# Fitting a minibinder to a DUF4402 protein

The target is a DUF4402 domain-containing protein from Bacteroidota. Its binding site consists mostly of β-strands, which offer backbone hydrogen bonds alongside a run of hydrophobic side chains.

Target sequence: MRTLKFIFLTAILTGIFHMSAAQNPSSFATSIDGEASITLGIDLRIEKLTDLHFGNIMSQSSGGSVTLNPSTGNVTASSGSFQFMGTSTAATFMLTGLPGQSFLISSGSYPTQITLKNENNYTMTVNNFQFDPSSGQIGNDGTAILKLGGTLNIAANQPGGNYSNTSDLTVTITYQ

Starting sequence of the 64-residue minibinder: MRRRRIRSRRREEFLDENGNISLIVTATVYELDDGSYVQDIYLSHPIDAENLTEEEFEEELEEQ

Predicted complex (target, then binder):
């Protein structure tokens, strides 16, 4: 069925209600009105420009926290002592829509905390997600830039490695 | 509570250079009781950090 291709691709969306096989509701049908939303002039398009990277961090044995500023992409110690190397970036998205229309990221539309894991299943957490901006309008050129940072929490004697989470950082943007 | 009717929904997966998912977008357009429209866009985005041991950090500095 033509209308089900979108759903086949969304089987992964809600990751966990599904997670046993990276599912979301496969019965969640693609609306036949998808083309109609474009003609109504409400269709915010999203392009990711940069990933959220905390960079390369050497933690002291006591651990602490590192905050990535969404506006600058820079990391600083919030507690504890760290040395930083490499490039850190905020997640950066280009929003494309109708000039003057509004977007909003509400305080309840993203996780309070997520867990990162390395290859050996050691963990870190990230919380205090911050947006620049959390609300705004599409510019006269039809675009807006949205940036995202947060706070990485590092335990004492944290094992080395690349800690990541590919699916749990989820955000809802309301566009009107 | 506002009543909403779904008018459309789309889902897109974006891949990085290695074929891994770098962004998932699900966008839903609702028609509201007053005939106006609103769209909710759900994003799923990866995040990472690299923790280095003292030896690895010193090696990276020498390569810089």
């Amino acid at each position: 069925m033509r209308t089900l291709k979108f759903i086949f691709l969304t089987a992964i969306l809600t990751g966990i209600f599904h997670m046993s096989a990276a599912q979301n509701p496969s019965s969640f049908a693609t609306s036949i009105d998808g083309e109609a939303s474009i003609t109504l002039g409400i269709d915010l398009r999203i392009e990711k420009l940069t990933d959220l990277h905390f960079g390369n961090i050497m933690s002291q044995s006591s651990g602490g926290s590192v905050t990535l500023n969404p506006s600058t992409g820079n990391v600083t110690a919030s507690s504890g002592s760290f040395q930083f190397m490499g490039t850190s970036t905020a997640a950066t998205f280009m929003l494309t829509g109708l000039p003057g229309q509004s977007f909003l990221i509400s305080s309840g539309s993203y996780p309070t905390q997520i867990t990162l894991k390395n290859e050996n299943n050691y963990t870190m957490t990230v919380n205090n997600f911050q947006f620049d901006p959390s609300s705004g309008q599409i510019g006269n050129d039809g675009t807006a830039i949205l940036k995202l940072g947060g706070t990485l929490n590092i335990a004492a004697n944290q094992p080395g490695g690349n800690y990541s989470n590919t699916s749990d950082l989820t955000v809802t943007i309301t566009y009107q | 509570m506002r009543r909403r009717r779904i008018r459309s929904r789309r889902r897109e997966e974006f891949l990085d250079e290695n074929g891994n998912i770098s962004l998932i977008v699900t966008a839903t357009v609702y028609e509201l009781d007053d005939g106006s429209y609103v769209q909710d866009i759900y994003l799923s985005h990866p995040i990472d950090a690299e923790n280095l041991t003292e030896e690895e950090f010193e090696e990276e500095l020498e390569e810089q």

All structures and binding effects described here are predicted by computation, not measured in a laboratory.

In the starting design, the binder's third strand pairs with the target from Val171 to Tyr175. Its fourth strand lies between two target segments, Leu52 to Ile57 and Gly161 to Asn165, while its helix rests against target Met58 and Met85.

## 1. S8V, R10M, L23I and S44F

The first variant combines four substitutions. Binder Arg10 forms a salt bridge with target Asp43, and binder Ser44 hydrogen-bonds to the backbone of target Ser167. The binder's Ser8 and Leu23 make only glancing contacts.

By the score, the variant is far inferior to the starting design. It has no reliable pose, and although methionine cannot keep the salt bridge, the loss cannot be assigned to one substitution.

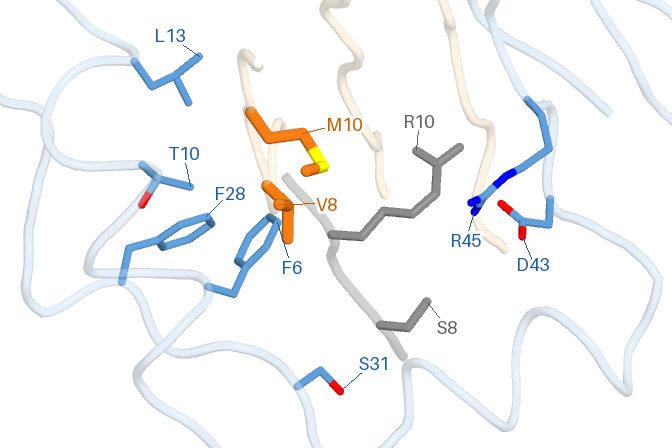
R10M and S8V overlaid on the earlier pose, with old side chains gray, new ones orange and target residues, including Phe28, Asp43 and Arg45, blue. The close-ups each come from a single predicted structure, whose polar contacts are dashed; the text goes by what most predictions agree on, which may be fewer bonds.

## 2. F57W

Phe57, in the binder's helix, lies against target Met58, Gln83, Phe84 and Met85. Tryptophan enlarges its aromatic ring system.

This variant is inferior by the score, and its placement on the target is uncertain. The patch may have too little room for a second ring.

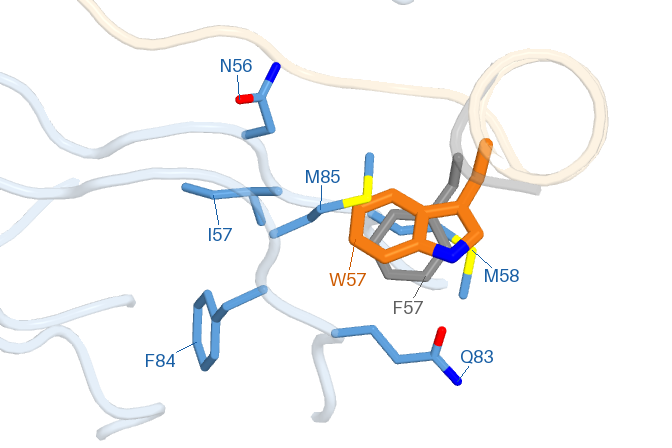
F57W beside target Met58, Gln83, Phe84 and Met85.

## 3. S44L

Binder Ser44 ends the third strand and hydrogen-bonds to the backbone of target Ser167. Here it becomes leucine.

The result is far inferior to the starting design, and no dependable pose emerges. Leucine's particular shape may sit poorly where the strand gives way to a loop.

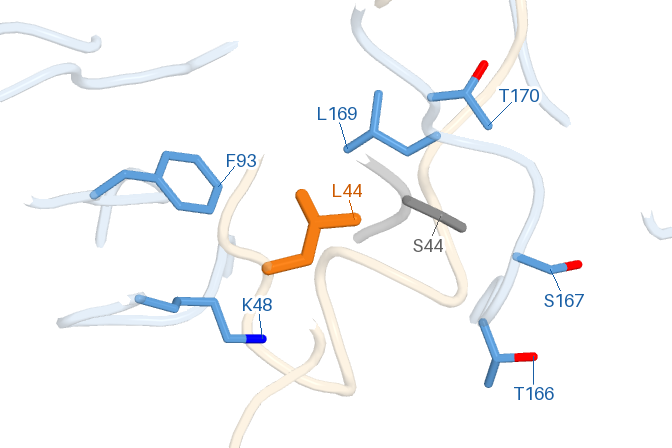
S44L overlaid on the earlier pose, near target Thr166, Ser167 and Leu169.

## 4. F57T

Threonine, small and polar, replaces the binder ring that covers target Met58, Gln83, Phe84 and Met85.

The score marks this variant as far inferior, so the starting design stays. The new contacts cannot be established, but threonine probably leaves much of this largely nonpolar patch uncovered.

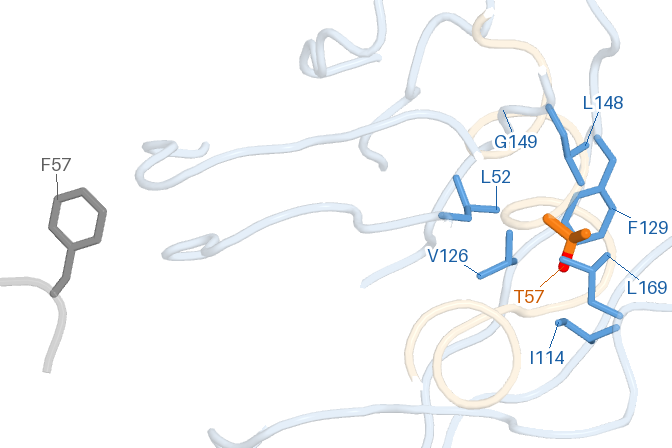
F57T overlaid on the earlier pose, with target residues including Leu52, Ile114 and Val126.

## 5. I47V and N51S

Both substitutions shorten side chains in the binder's fourth strand. Ile47 occupies a pocket lined by target Leu52, Phe54, Ile114, Leu116, Val126 and Leu169. Binder Asn51 hydrogen-bonds to target Ser59 and the backbone of Gln158 and Pro159.

The pair is superior by the score and becomes the best design so far. Valine keeps most of the pocket contacts, losing target Val126. Serine retains the bonds to target Gln158 and Pro159 and adds contact with Gly160, while target Ser59 now pairs with the backbone of binder Leu52. Smaller side chains may let the strand settle more evenly, though neither substitution is tested alone.

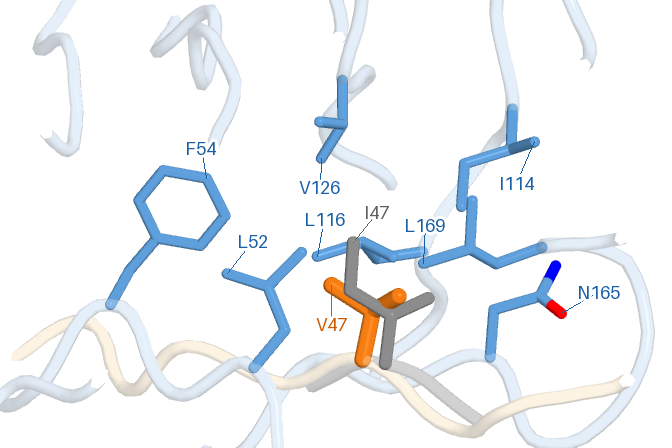
I47V among target Leu52, Phe54, Ile114, Leu116, Val126 and Leu169.

## 6. R5K and L52Y

Binder Arg5, in the first strand, has no lasting target contact. Binder Leu52, in the fourth, touches target Asn56 and pairs with the backbone of Ile57 and Ser59.

Against the best design so far, this variant is inferior. Lysine gains no steady contact and tyrosine repeats those of leucine, but binder Ser51 loses its hydrogen bonds to target Gln158 and Pro159. The larger ring may disturb its neighbor, although R5K could also contribute.

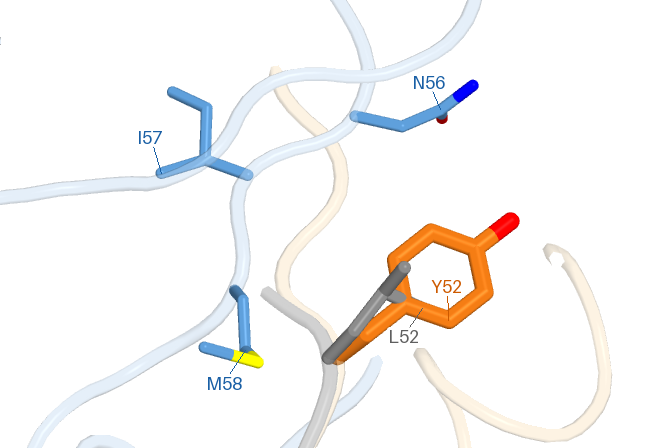
L52Y beside target Asn56, Ile57 and Met58.

## 7. S44I

Isoleucine replaces binder Ser44, which still hydrogen-bonds to the backbone of target Ser167.

The variant proves superior by the score and is carried forward. Isoleucine trades the hydrogen bond for packing against Ser167. Binder Pro46 regains contact with target Thr166, and binder Glu50 meets target Asn162. Given the result with leucine, hydrophobicity alone is an unlikely explanation. Isoleucine branches at its β-carbon, which favors strand geometry and may account for the difference, although leucine was tried in an earlier background.

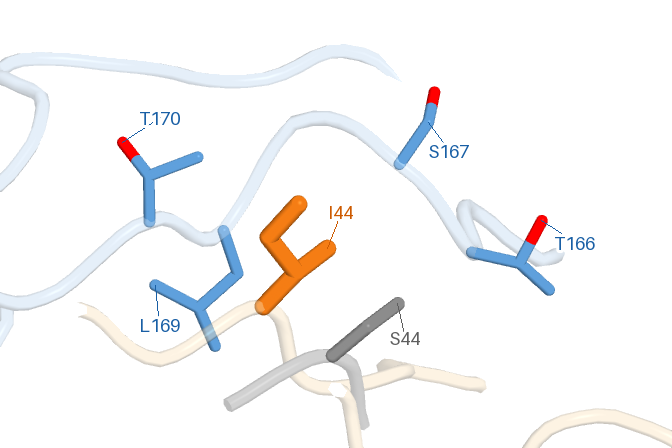
S44I near target Thr166, Ser167, Leu169 and Thr170.

## 8. F57L

Leucine keeps binder position 57 hydrophobic but removes the ring that meets target Met58, Gln83, Phe84 and Met85.

By the score, it is far inferior, and the binder cannot be placed with confidence. Aromatic faces pack well against methionine, and a smaller aliphatic group may be unable to reproduce that fit.

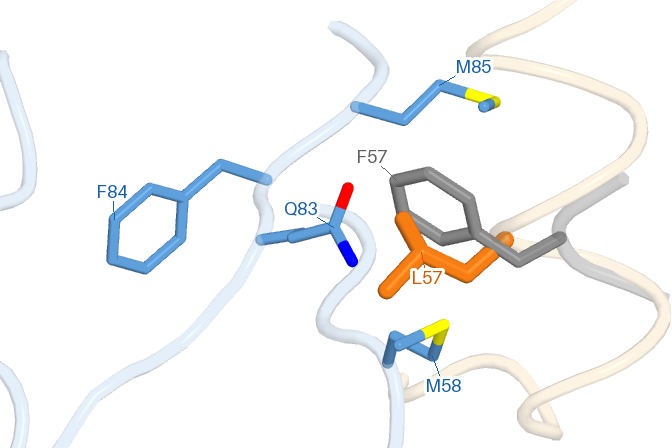
F57L overlaid on the earlier pose, beside target Met58, Gln83, Phe84 and Met85.

## 9. L43R

Binder Leu43, in the third strand, contacts target Phe93 and Val171 and pairs with the latter's backbone. Arginine adds length and positive charge.

This variant is far inferior to the best design so far and lacks a trustworthy pose. A likely cause is the cost of drawing a charge out of water into nonpolar surroundings.

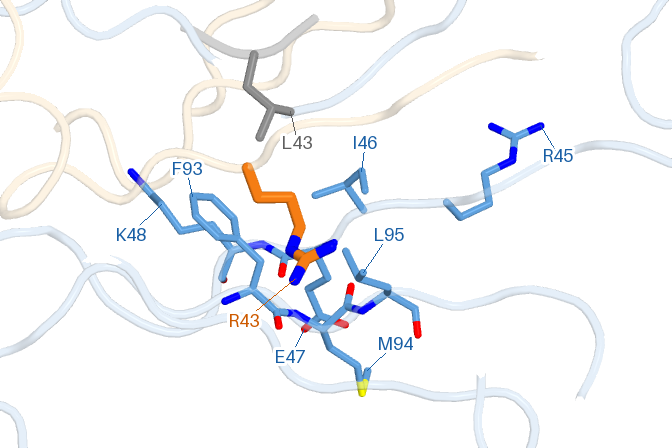
L43R overlaid on the earlier pose, near target Ile46, Lys48 and Phe93.

## 10. E50R

This substitution reverses a charge in the fourth strand. Binder Glu50 pairs with the backbone of target Gly55 and Ile57, hydrogen-bonds to Asn56 and touches Asn162.

Arginine is superior by the score and enters the best design so far. The backbone pairing and packing persist, the hydrogen bond to target Asn56 disappears, and no salt bridge forms. These contacts do not explain the gain, though removing the negative charge may help.

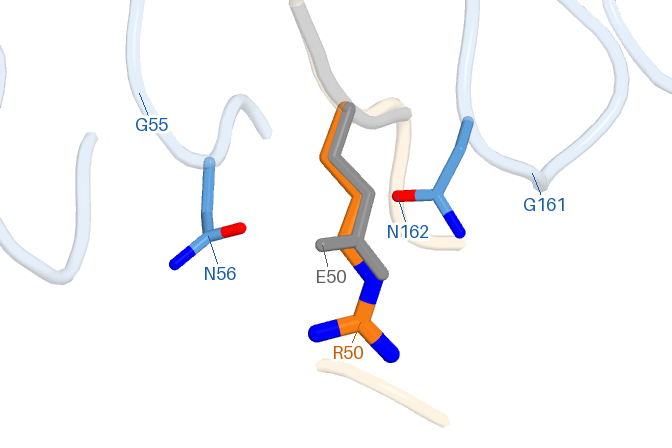
E50R beside target Gly55, Asn56, Gly161 and Asn162.

## 11. R7I

Arg7, in the binder's first strand, makes no persistent contact with the target. Here it becomes isoleucine.

The score is essentially unchanged, and the variant is set aside. Isoleucine only grazes target Leu40, while binder Val29 loses contact with target Ile42. Position 7 appears peripheral to the interface.

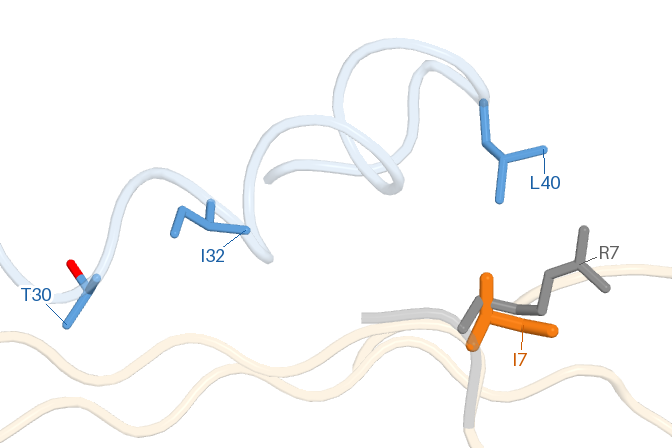
R7I near target Thr30, Ile32 and Leu40.

## 12. R11Y

Tyrosine replaces another first-strand arginine, binder Arg11, which just brushes target Phe28.

The variant is far inferior by the score. Tyrosine makes only a faint contact with target Ile12, so the interface offers no clear explanation for so large a loss.

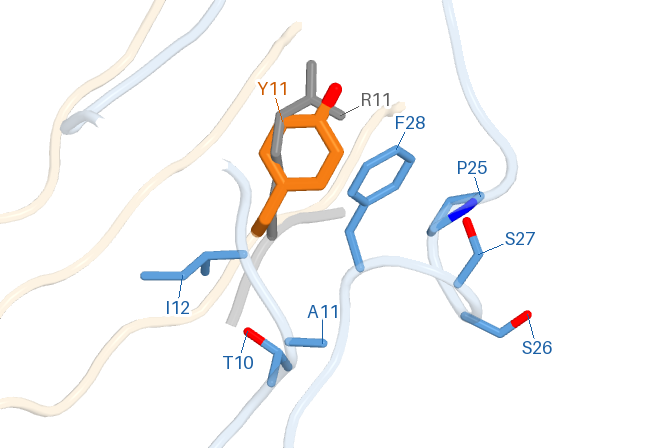
R11Y with target residues including Ile12, Ser26 and Phe28.

## 13. V47Y

Binder Val47 points into the pocket formed by target Leu52, Phe54, Ile114, Leu116 and Leu169. Tyrosine brings a ring and a hydroxyl group.

The outcome is far inferior to the best design so far, with no well-defined pose. A pocket that accepts valine and isoleucine is probably too tight and too nonpolar for tyrosine.

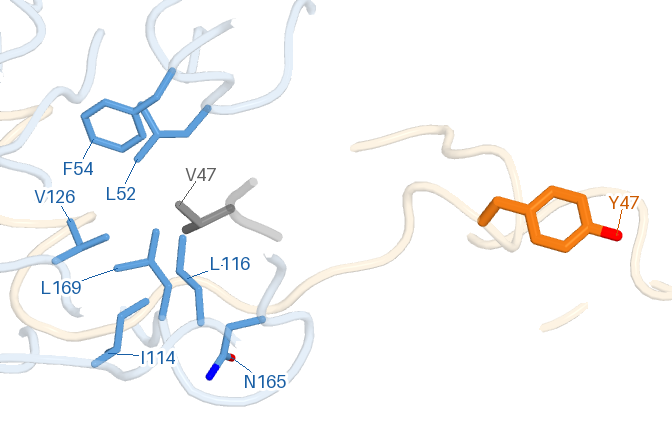
V47Y overlaid on the earlier pose, among target Leu52, Phe54, Ile114 and Leu116.

## 14. E13K, I41F, L52F and F57Y

Binder Glu13 scarcely reaches target Ser26, whereas binder Ile41 nestles against target Leu44, Ile46 and Ile173. Binder Leu52 touches target Asn56, and binder Phe57 covers the patch around target Met58 and Met85.

Together the substitutions are far inferior by the score. Both new phenylalanines reach additional target residues, but binder Phe41 loses side-chain packing with target Ile173, and binder Tyr57 loses target Gln83 and Phe84. Binder Val29 and Tyr37 also part from target Ile42. Added bulk may disrupt the fit, though no single cause is isolated.

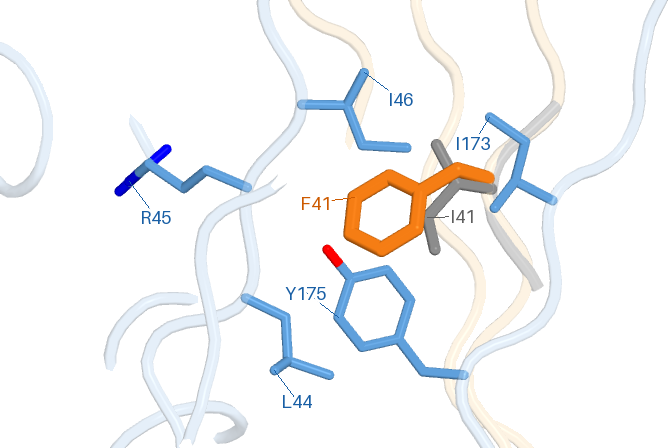
I41F beside target Leu44, Arg45, Ile46, Ile173 and Tyr175.

## 15. R11F

Binder Arg11, with its marginal contact to target Phe28, now becomes phenylalanine.

The score rates this variant far inferior. Phenylalanine finds no steady partner, and neighboring binder Arg10 loses its salt bridge to target Asp43 and its hydrogen bond to target Leu44. Since both aromatic replacements fare poorly, Arg11 may help indirectly by supporting the arrangement of the first strand.

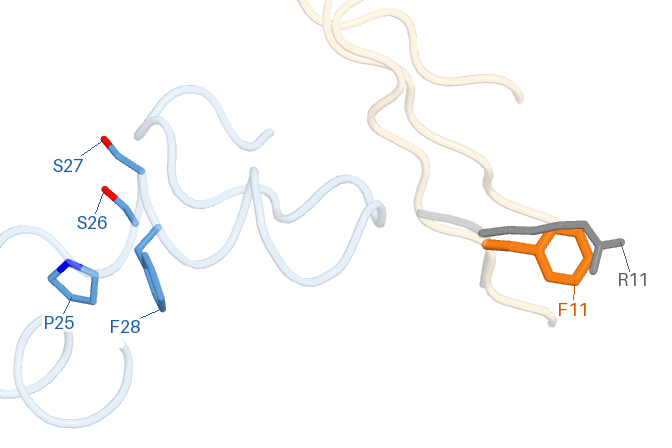
R11F near target Pro25, Ser26, Ser27 and Phe28.

## 16. R7I, Q39E, H45L and E54P

Binder Arg7 has no steady target partner, while binder Gln39 hydrogen-bonds to target Asp43 and pairs with Tyr175. His45, in the loop between the binder's third and fourth strands, touches target Lys48, Asp51, Ala91, Phe93 and Leu169. Glu54, in the binder's helix, rests on target Met58.

The combination is superior by the score, and all four substitutions are kept. Binder Leu45 contacts a wholly nonpolar set of target residues: Phe93, Leu169 and Val171. Binder Glu39 keeps its backbone pairing despite the like charge of target Asp43 nearby, and the binder's Ile7 and Pro54 make little or no contact. The hydrophobic match at position 45 is a plausible contributor, but its share cannot be separated from the others.

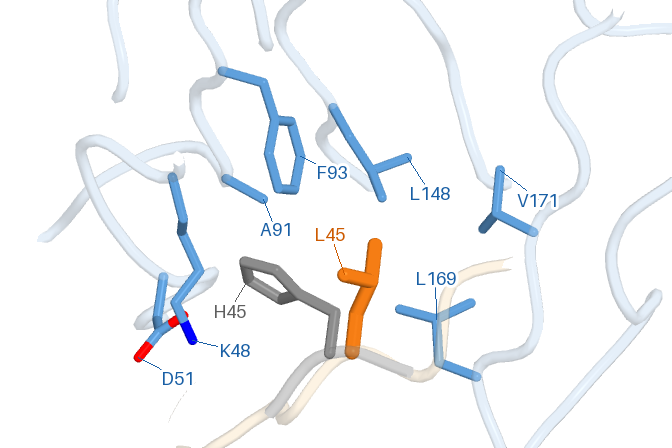
H45L among target residues including Phe93, Leu169 and Val171.

## 17. R50L

Leucine removes the charge of binder Arg50, which lies against target Asn56 and Asn162 and pairs with the backbone of Gly55 and Ile57.

The two designs are about level by the score, so arginine stays. Leucine preserves those contacts and adds target Gly161, while binder Ala49 loses contact with target Phe54. This suggests that the earlier gain owes more to removing glutamate than to adding positive charge.

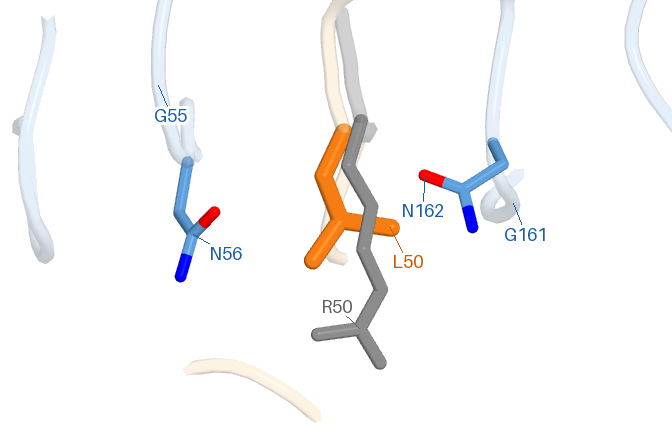
R50L beside target Gly55, Asn56, Gly161 and Asn162.

## The final design and what the target favors

The best design overall is variant 16, which carries R7I, Q39E, S44I, H45L, I47V, E50R, N51S and E54P. It is far superior to the starting design by the score, and its interface is predicted with confidence.

Final sequence: MRRRRIISRRREEFLDENGNISLIVTATVYELDDGSYVEDIYLILPVDARSLTPEEFEEELEEQ

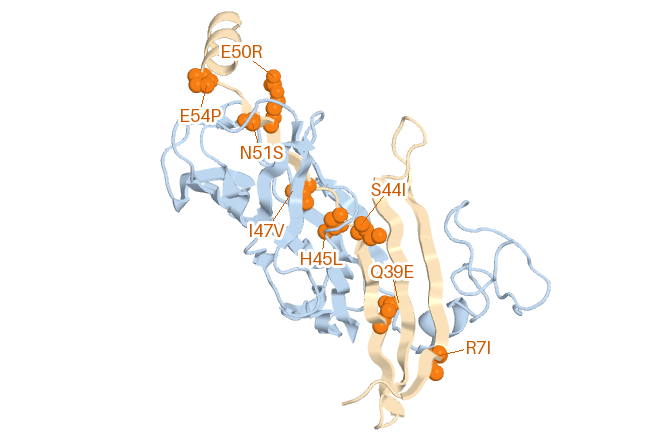
The final complex, with the target pale blue, the binder pale orange and side chains that differ from the start as orange spheres.

The predictions favor a binder whose residues 39 to 52 form an extended run of backbone hydrogen bonds with the target. Along it, they favor aliphatic side chains of moderate size: isoleucine at 41, leucine at 43 and 45, and valine in the pocket at 47. Isoleucine is preferred at 44, arginine or leucine outranks glutamate at 50, and a small polar serine suits 51. The choices at 45, 47 and 51 rest on substitutions made in combination.

Elsewhere on the binder, the predictions favor keeping Phe57 against target Met58 and Met85, Arg10 within reach of target Asp43, and Arg11 despite its sparse contacts. They disfavor arginine at 43, leucine at 44, tyrosine at 47, aromatic rings at 11 and every replacement tried at 57. For this target, side chains that fit without disturbing the strand pairing appear more useful than larger ones that touch more residues.